# A nanobody against aspartate 1-decarboxylase, substitution by substitution

A methionine on a helix of the target, aspartate 1-decarboxylase, was the most distinctive residue of the site, with aromatic side chains from the starting nanobody gathered around it. All structures and all shifts in binding described here were computed, and none was checked by measurement.

Target sequence: MQCTMLKAKLHQARVTHAELEYEGSCAIDGDLMDMAGILEYEQIQIYNIDNGERFETYAIRGEAGSKIISVNGAAAHKAQPGDRVIICAYANYTSAELINFKPSLIYMAEGNEVKGTSNAIPVQVA

Starting binder: DVQLVESGGGLVQAGGSLRLSCAASGFTFSKSFMYWGRQAPGKGREWVSGIGYGGTFKAYASSVKGRFTISRDNAKNTLYLQMNNLKPEDTALYYCAKISAARGNLWYWGQGTQVTVSS

Numbering runs sequentially along each chain and follows no antibody scheme. The methionine, target M35, lay against binder F33 and Y35 in CDR1 and F57 in CDR2. Nearby, the binder's framework met a target strand, with W47 resting on target V114, G116 and T117, and A59 on target V114. Each trial was made on the baseline, meaning the best design up to that point.

## 1. F57->Y

Binder F57, in CDR2, rested against target D31, L32 and M35, and this substitution added a hydroxyl to its ring. Modelled in complex with the target, the F57->Y variant appeared to be a weaker binder than the baseline.

The tyrosine could not be placed with confidence. Its hydroxyl may have been costly to bury near the nonpolar L32 and M35 of the target. The starting design remained the baseline.

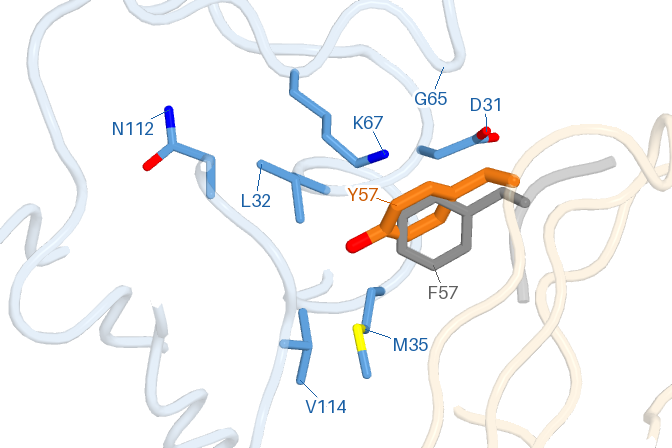
F57->Y, with the old side chain in gray, the new one in orange and target residues, including D31, L32 and M35, in blue. In every panel, a dashed line is a polar contact in that particular model; some don't hold up in repeat predictions, and the text doesn't count them.

## 2. F33->I and A59->R

Binder F33 lay on target D34 and M35, while framework residue A59 touched target V114. In the variant with F33->I and A59->R, the predicted association with the target was far weaker than in the baseline.

Neither new side chain had a reliable position. Losing the ring and crowding a long, charged arginine against a valine were both plausible causes, which this trial could not separate. Both substitutions were dropped.

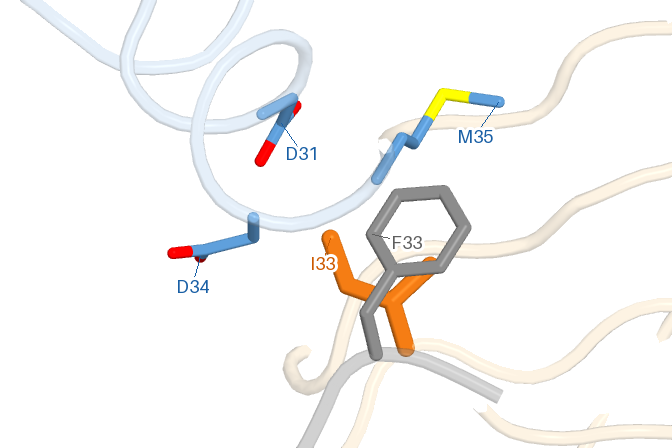
F33->I beside target D31, D34 and M35.

## 3. Y53->H

Binder Y53, in CDR2, only grazed target D34 and R61. The prediction was that Y53->H, if tested, should come out ahead of the baseline.

Histidine kept those light contacts and also brushed target D31. A smaller polar ring may have fitted this charged edge of the site more easily, although such faint contacts were thin evidence. The H53 variant became the baseline.

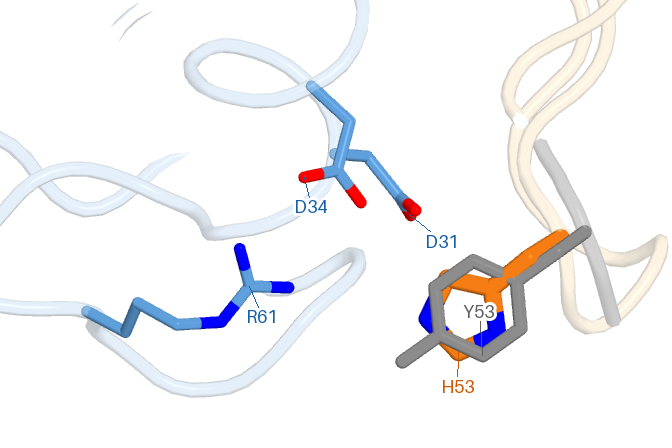
Y53->H with target D31, D34 and R61.

## 4. I99->L and G104->M

Both substitutions fell in CDR3. Binder I99 lightly touched target D34, M35, A36 and S104, and binder G104 just reached target Y93. In computed binding, the pair versus the baseline gave a large advantage to the baseline.

The model left both placements uncertain. Glycine may have allowed a close approach or a backbone turn that methionine could not, or the different branching of leucine may have fitted poorly. Neither substitution was kept.

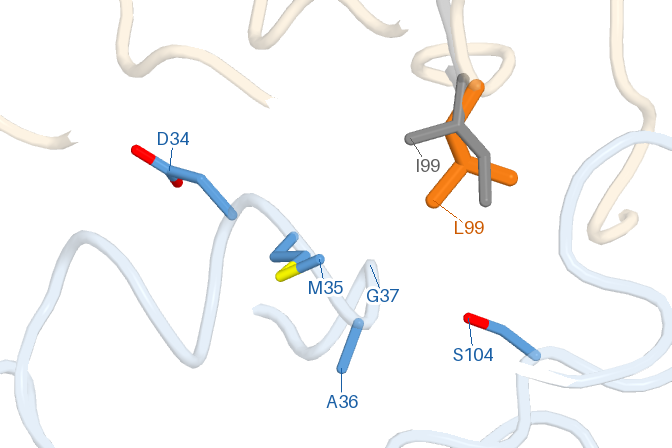
I99->L among target D34, M35, A36, G37 and S104.

## 5. F57->K

This trial put a flexible, positively charged lysine in place of the binder ring that covered target D31, L32 and M35. Swapped into the baseline, F57->K was predicted to impair binding severely.

No dependable geometry emerged. Lysine could in principle pair with target D31, but any such benefit seemed outweighed by the loss of the ring. Together with the milder setback from tyrosine, this suggested a preference for a side chain both aromatic and nonpolar. F57 stayed.

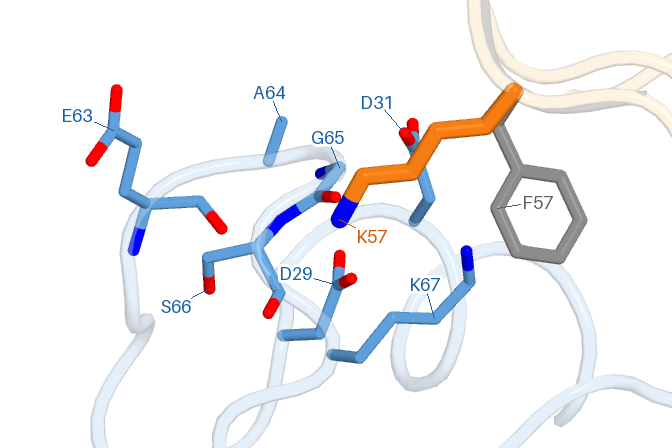
F57->K, with the variant laid onto the earlier design's pose, near target residues including D29, D31, E63 and K67.

## 6. A101->P

Binder A101, in CDR3, sat against the target loop residues G37 and L39. With A101->P in the binder, the complex was expected to form about as readily as with the baseline.

Proline met the same loop residues, and binder W47 picked up a contact with target K115. The position apparently accepted either compact side chain, with no evident benefit from a stiffer backbone. The baseline kept A101.

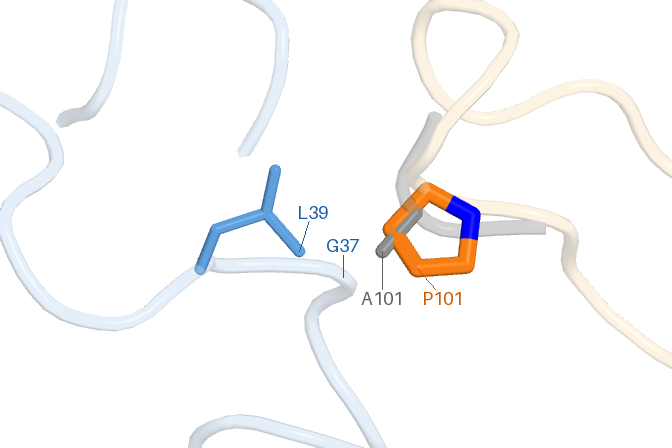
A101->P against target G37 and L39.

## 7. F33->I

Here isoleucine alone replaced the CDR1 phenylalanine that lay on target D34 and M35. Modelled with the target, the F33->I variant looked a much weaker binder than the baseline.

Its contacts could not be assigned reliably, but the substitution was evidently damaging even without the A59->R of trial 2. Isoleucine is hydrophobic, so the likely shortcoming was shape, since a short, branched chain cannot offer the broad face of a ring. The baseline was unchanged.

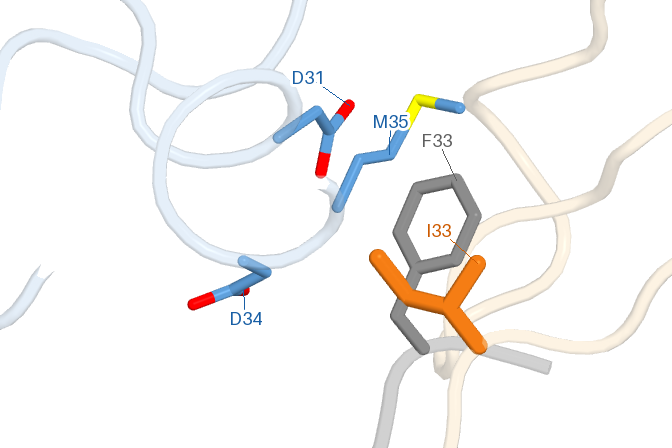
F33->I shown with target D31, D34 and M35.

## 8. F33->H

This substitution set a smaller, polar ring where binder F33 had met target D34 and M35. If tested, F33->H was expected to finish far behind the baseline.

The prediction did not settle on an arrangement for the histidine. A flat ring was apparently not enough, perhaps because its nitrogens would have to give up water to lie against the target's methionine. F33 was retained.

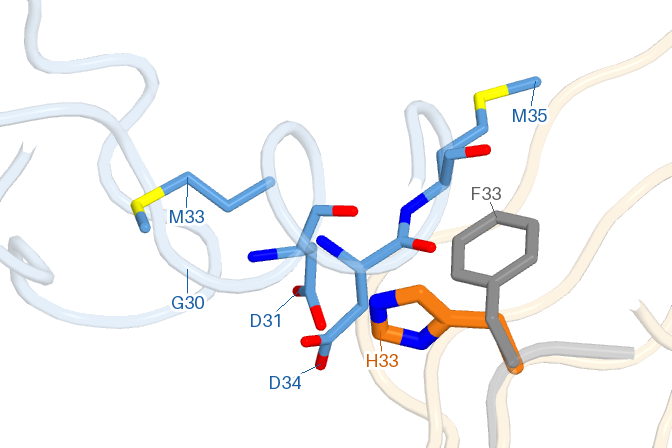
F33->H, with the variant overlaid on the earlier design's pose, near target G30, D31, M33, D34 and M35.

## 9. F33->M

Methionine, nonpolar and flexible, took the place of binder F33 over target D34 and M35. Between F33->M and the baseline, the advantage in predicted binding went to the baseline by a wide margin.

There was no trustworthy pose to inspect. Methionine can reach about as far as phenylalanine, but it lacks a rigid face and loses more freedom on binding. Read with isoleucine and histidine, it implied that this position needed flatness and hydrophobicity together. The substitution was discarded.

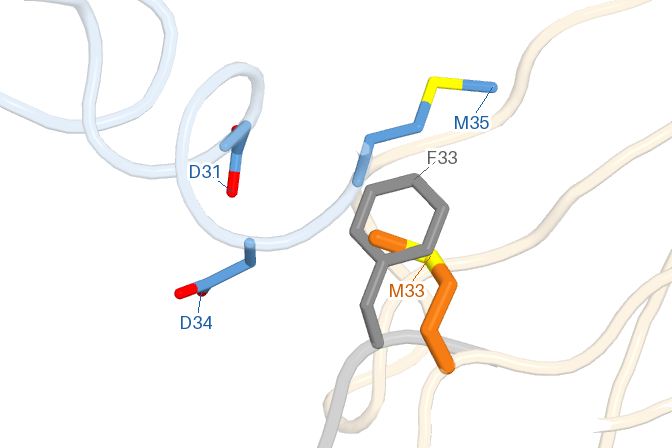
F33->M next to target D31, D34 and M35.

## 10. F33->M and G104->L

This trial changed binder F33, which contacted target D34 and M35, along with binder G104, which skimmed target Y93. Introduced into the baseline, the two substitutions sharply reduced computed binding.

Neither residue could be located with any certainty. F33->M had already caused a large predicted loss alone, so the result said little about leucine at binder position 104. Neither was carried forward.

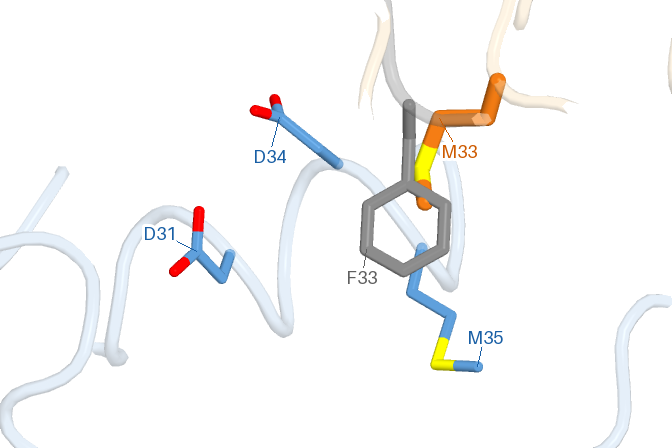
The F33->M substitution with target D31, D34 and M35.

## 11. I99->F

Binder I99, in CDR3, made glancing contact with target D34, M35, A36 and S104. Once the binder carried I99->F, its complex with the target was predicted to form less readily than the baseline's.

Where the new ring would sit remained unclear. The light contacts of isoleucine did not necessarily mean that there was a cavity to fill, and phenylalanine may have crowded the target helix or the binder's own loops. I99 stayed.

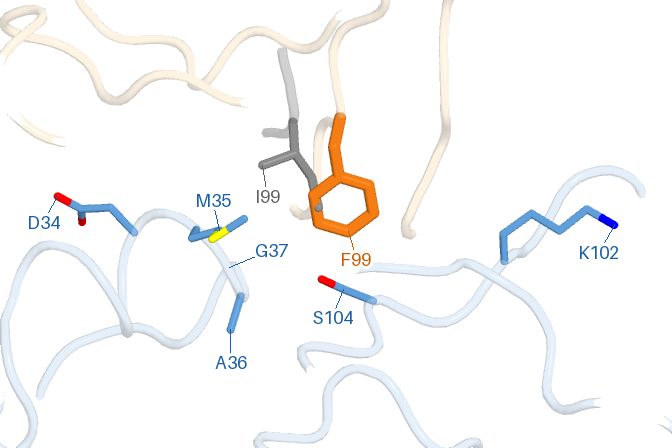
I99->F among target D34, M35, A36, G37, K102 and S104.

## 12. R103->K

Binder R103, in CDR3, had no persistent contact with the target, and lysine preserved its charge. In the modelled complex, the R103->K variant seemed a stronger binder than the baseline.

Lysine found no lasting partner either, although binder W47 regained the contact with target V114 seen in the starting design. An indirect effect on the loop or on the binder's seating was possible, but the local contacts did not explain the gain. K103 joined H53 in the baseline.

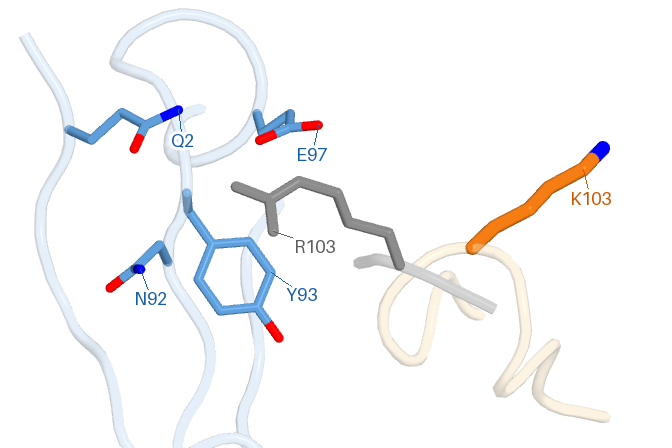
R103->K with target Q2, N92, Y93 and E97.

## 13. Y35->R

Binder Y35, in CDR1, both leaned on target M35 and hydrogen-bonded to its backbone. In the Y35->R variant, the hold on the target was computed to be weaker than in the baseline.

Arginine kept the hydrogen bond but lost the packing. Elsewhere, binder W107 gained a hydrogen bond to the backbone of target K102. The tyrosine ring's contact with the methionine was probably worth more than that added polar link. Y35 was retained.

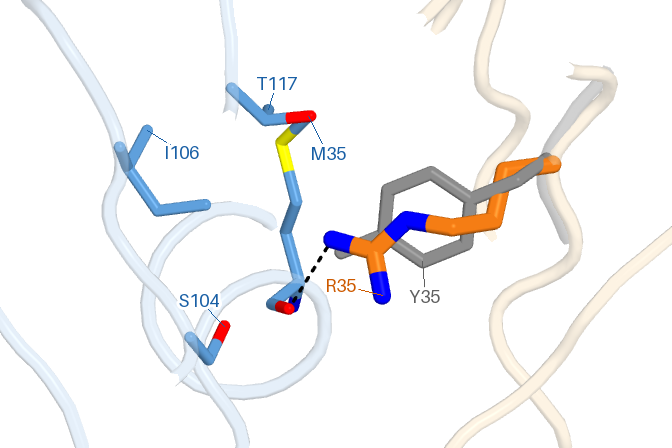
Y35->R near target M35, S104, I106 and T117.

## 14. F33->V and Y35->T

Two CDR1 rings gave way to small, branched side chains. Binder F33 had covered target D34 and M35, and binder Y35 had engaged target M35 through packing and a backbone hydrogen bond. The prediction was that this pair, if tested, should trail the baseline by a long way.

Valine still touched target D34 and M35, but threonine made no consistent contact, and binder F57 came away from target L32. The aromatic enclosure of the methionine had probably opened up, though each substitution's share was unknown. Both were dropped.

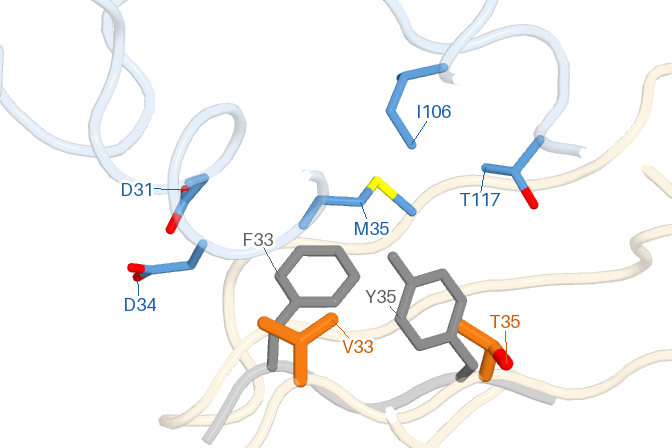
F33->V and Y35->T with target D31, D34, M35, I106 and T117.

## 15. H53->S and S100->D

In the baseline, binder H53 in CDR2 brushed target D31 and D34, while binder S100 in CDR3 had no stable target contact. For H53->S with S100->D versus the baseline, the advantage in predicted binding went to the variant.

Serine only grazed target D31, aspartate made no regular contact, and binder N105 lost a hydrogen bond to the backbone of target K7. These contacts did not account for the gain. Less bulk at the rim or a shift in CDR3 might have helped, but neither substitution could be credited alone. Both were carried forward.

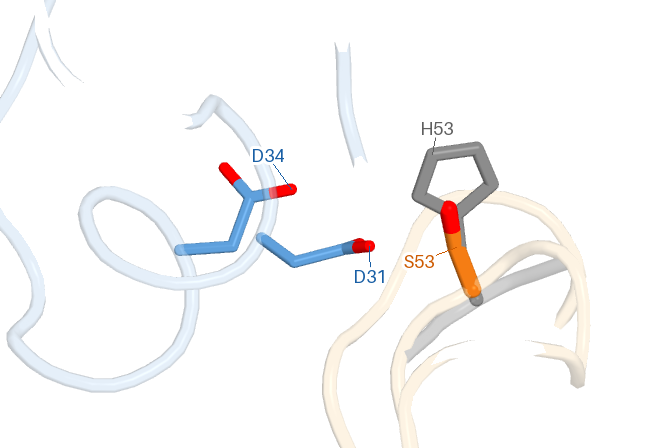
H53->S beside target D31 and D34.

## The resulting design and what the target wants

The best design came from trial 15. It differed from the start by Y53->S, S100->D and R103->K and was predicted to bind far better, with moderate confidence in the modelled interface.

Final binder: DVQLVESGGGLVQAGGSLRLSCAASGFTFSKSFMYWGRQAPGKGREWVSGIGSGGTFKAYASSVKGRFTISRDNAKNTLYLQMNNLKPEDTALYYCAKIDAAKGNLWYWGQGTQVTVSS

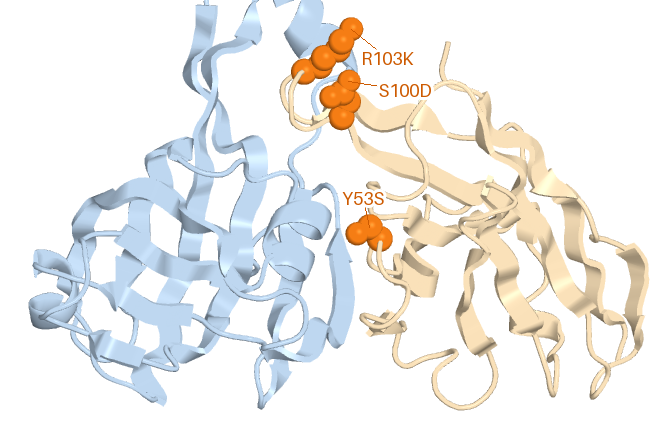
The whole final complex, with the target in pale blue, the binder in pale orange and the side chains that differ from the start as orange spheres.

The predictions favored an aromatic enclosure around target M35. That meant phenylalanine at binder positions 33 and 57, and tyrosine at 35 to supply both packing and a hydrogen bond to the target's backbone. Framework W47 joined this group in the final model and, with A59, covered the target strand around V114.

In CDR3, the predictions accepted alanine or proline at binder position 101, against target G37 and L39. In the final model, the backbone of binder G104 hydrogen-bonded to target Y93, while binder N105 lay against target K7 and G37 and hydrogen-bonded to the backbone of A36. The predicted gains came from the periphery, with lysine at binder position 103, histidine over tyrosine at 53, and then serine at 53 together with aspartate at 100.

The predictions argued against aliphatic or polar replacements for binder F33, a hydroxyl or positive charge at 57, arginine at 35 and phenylalanine at 99. Larger residues at 59 and 104 appeared only in paired substitutions, so the case against them was less certain.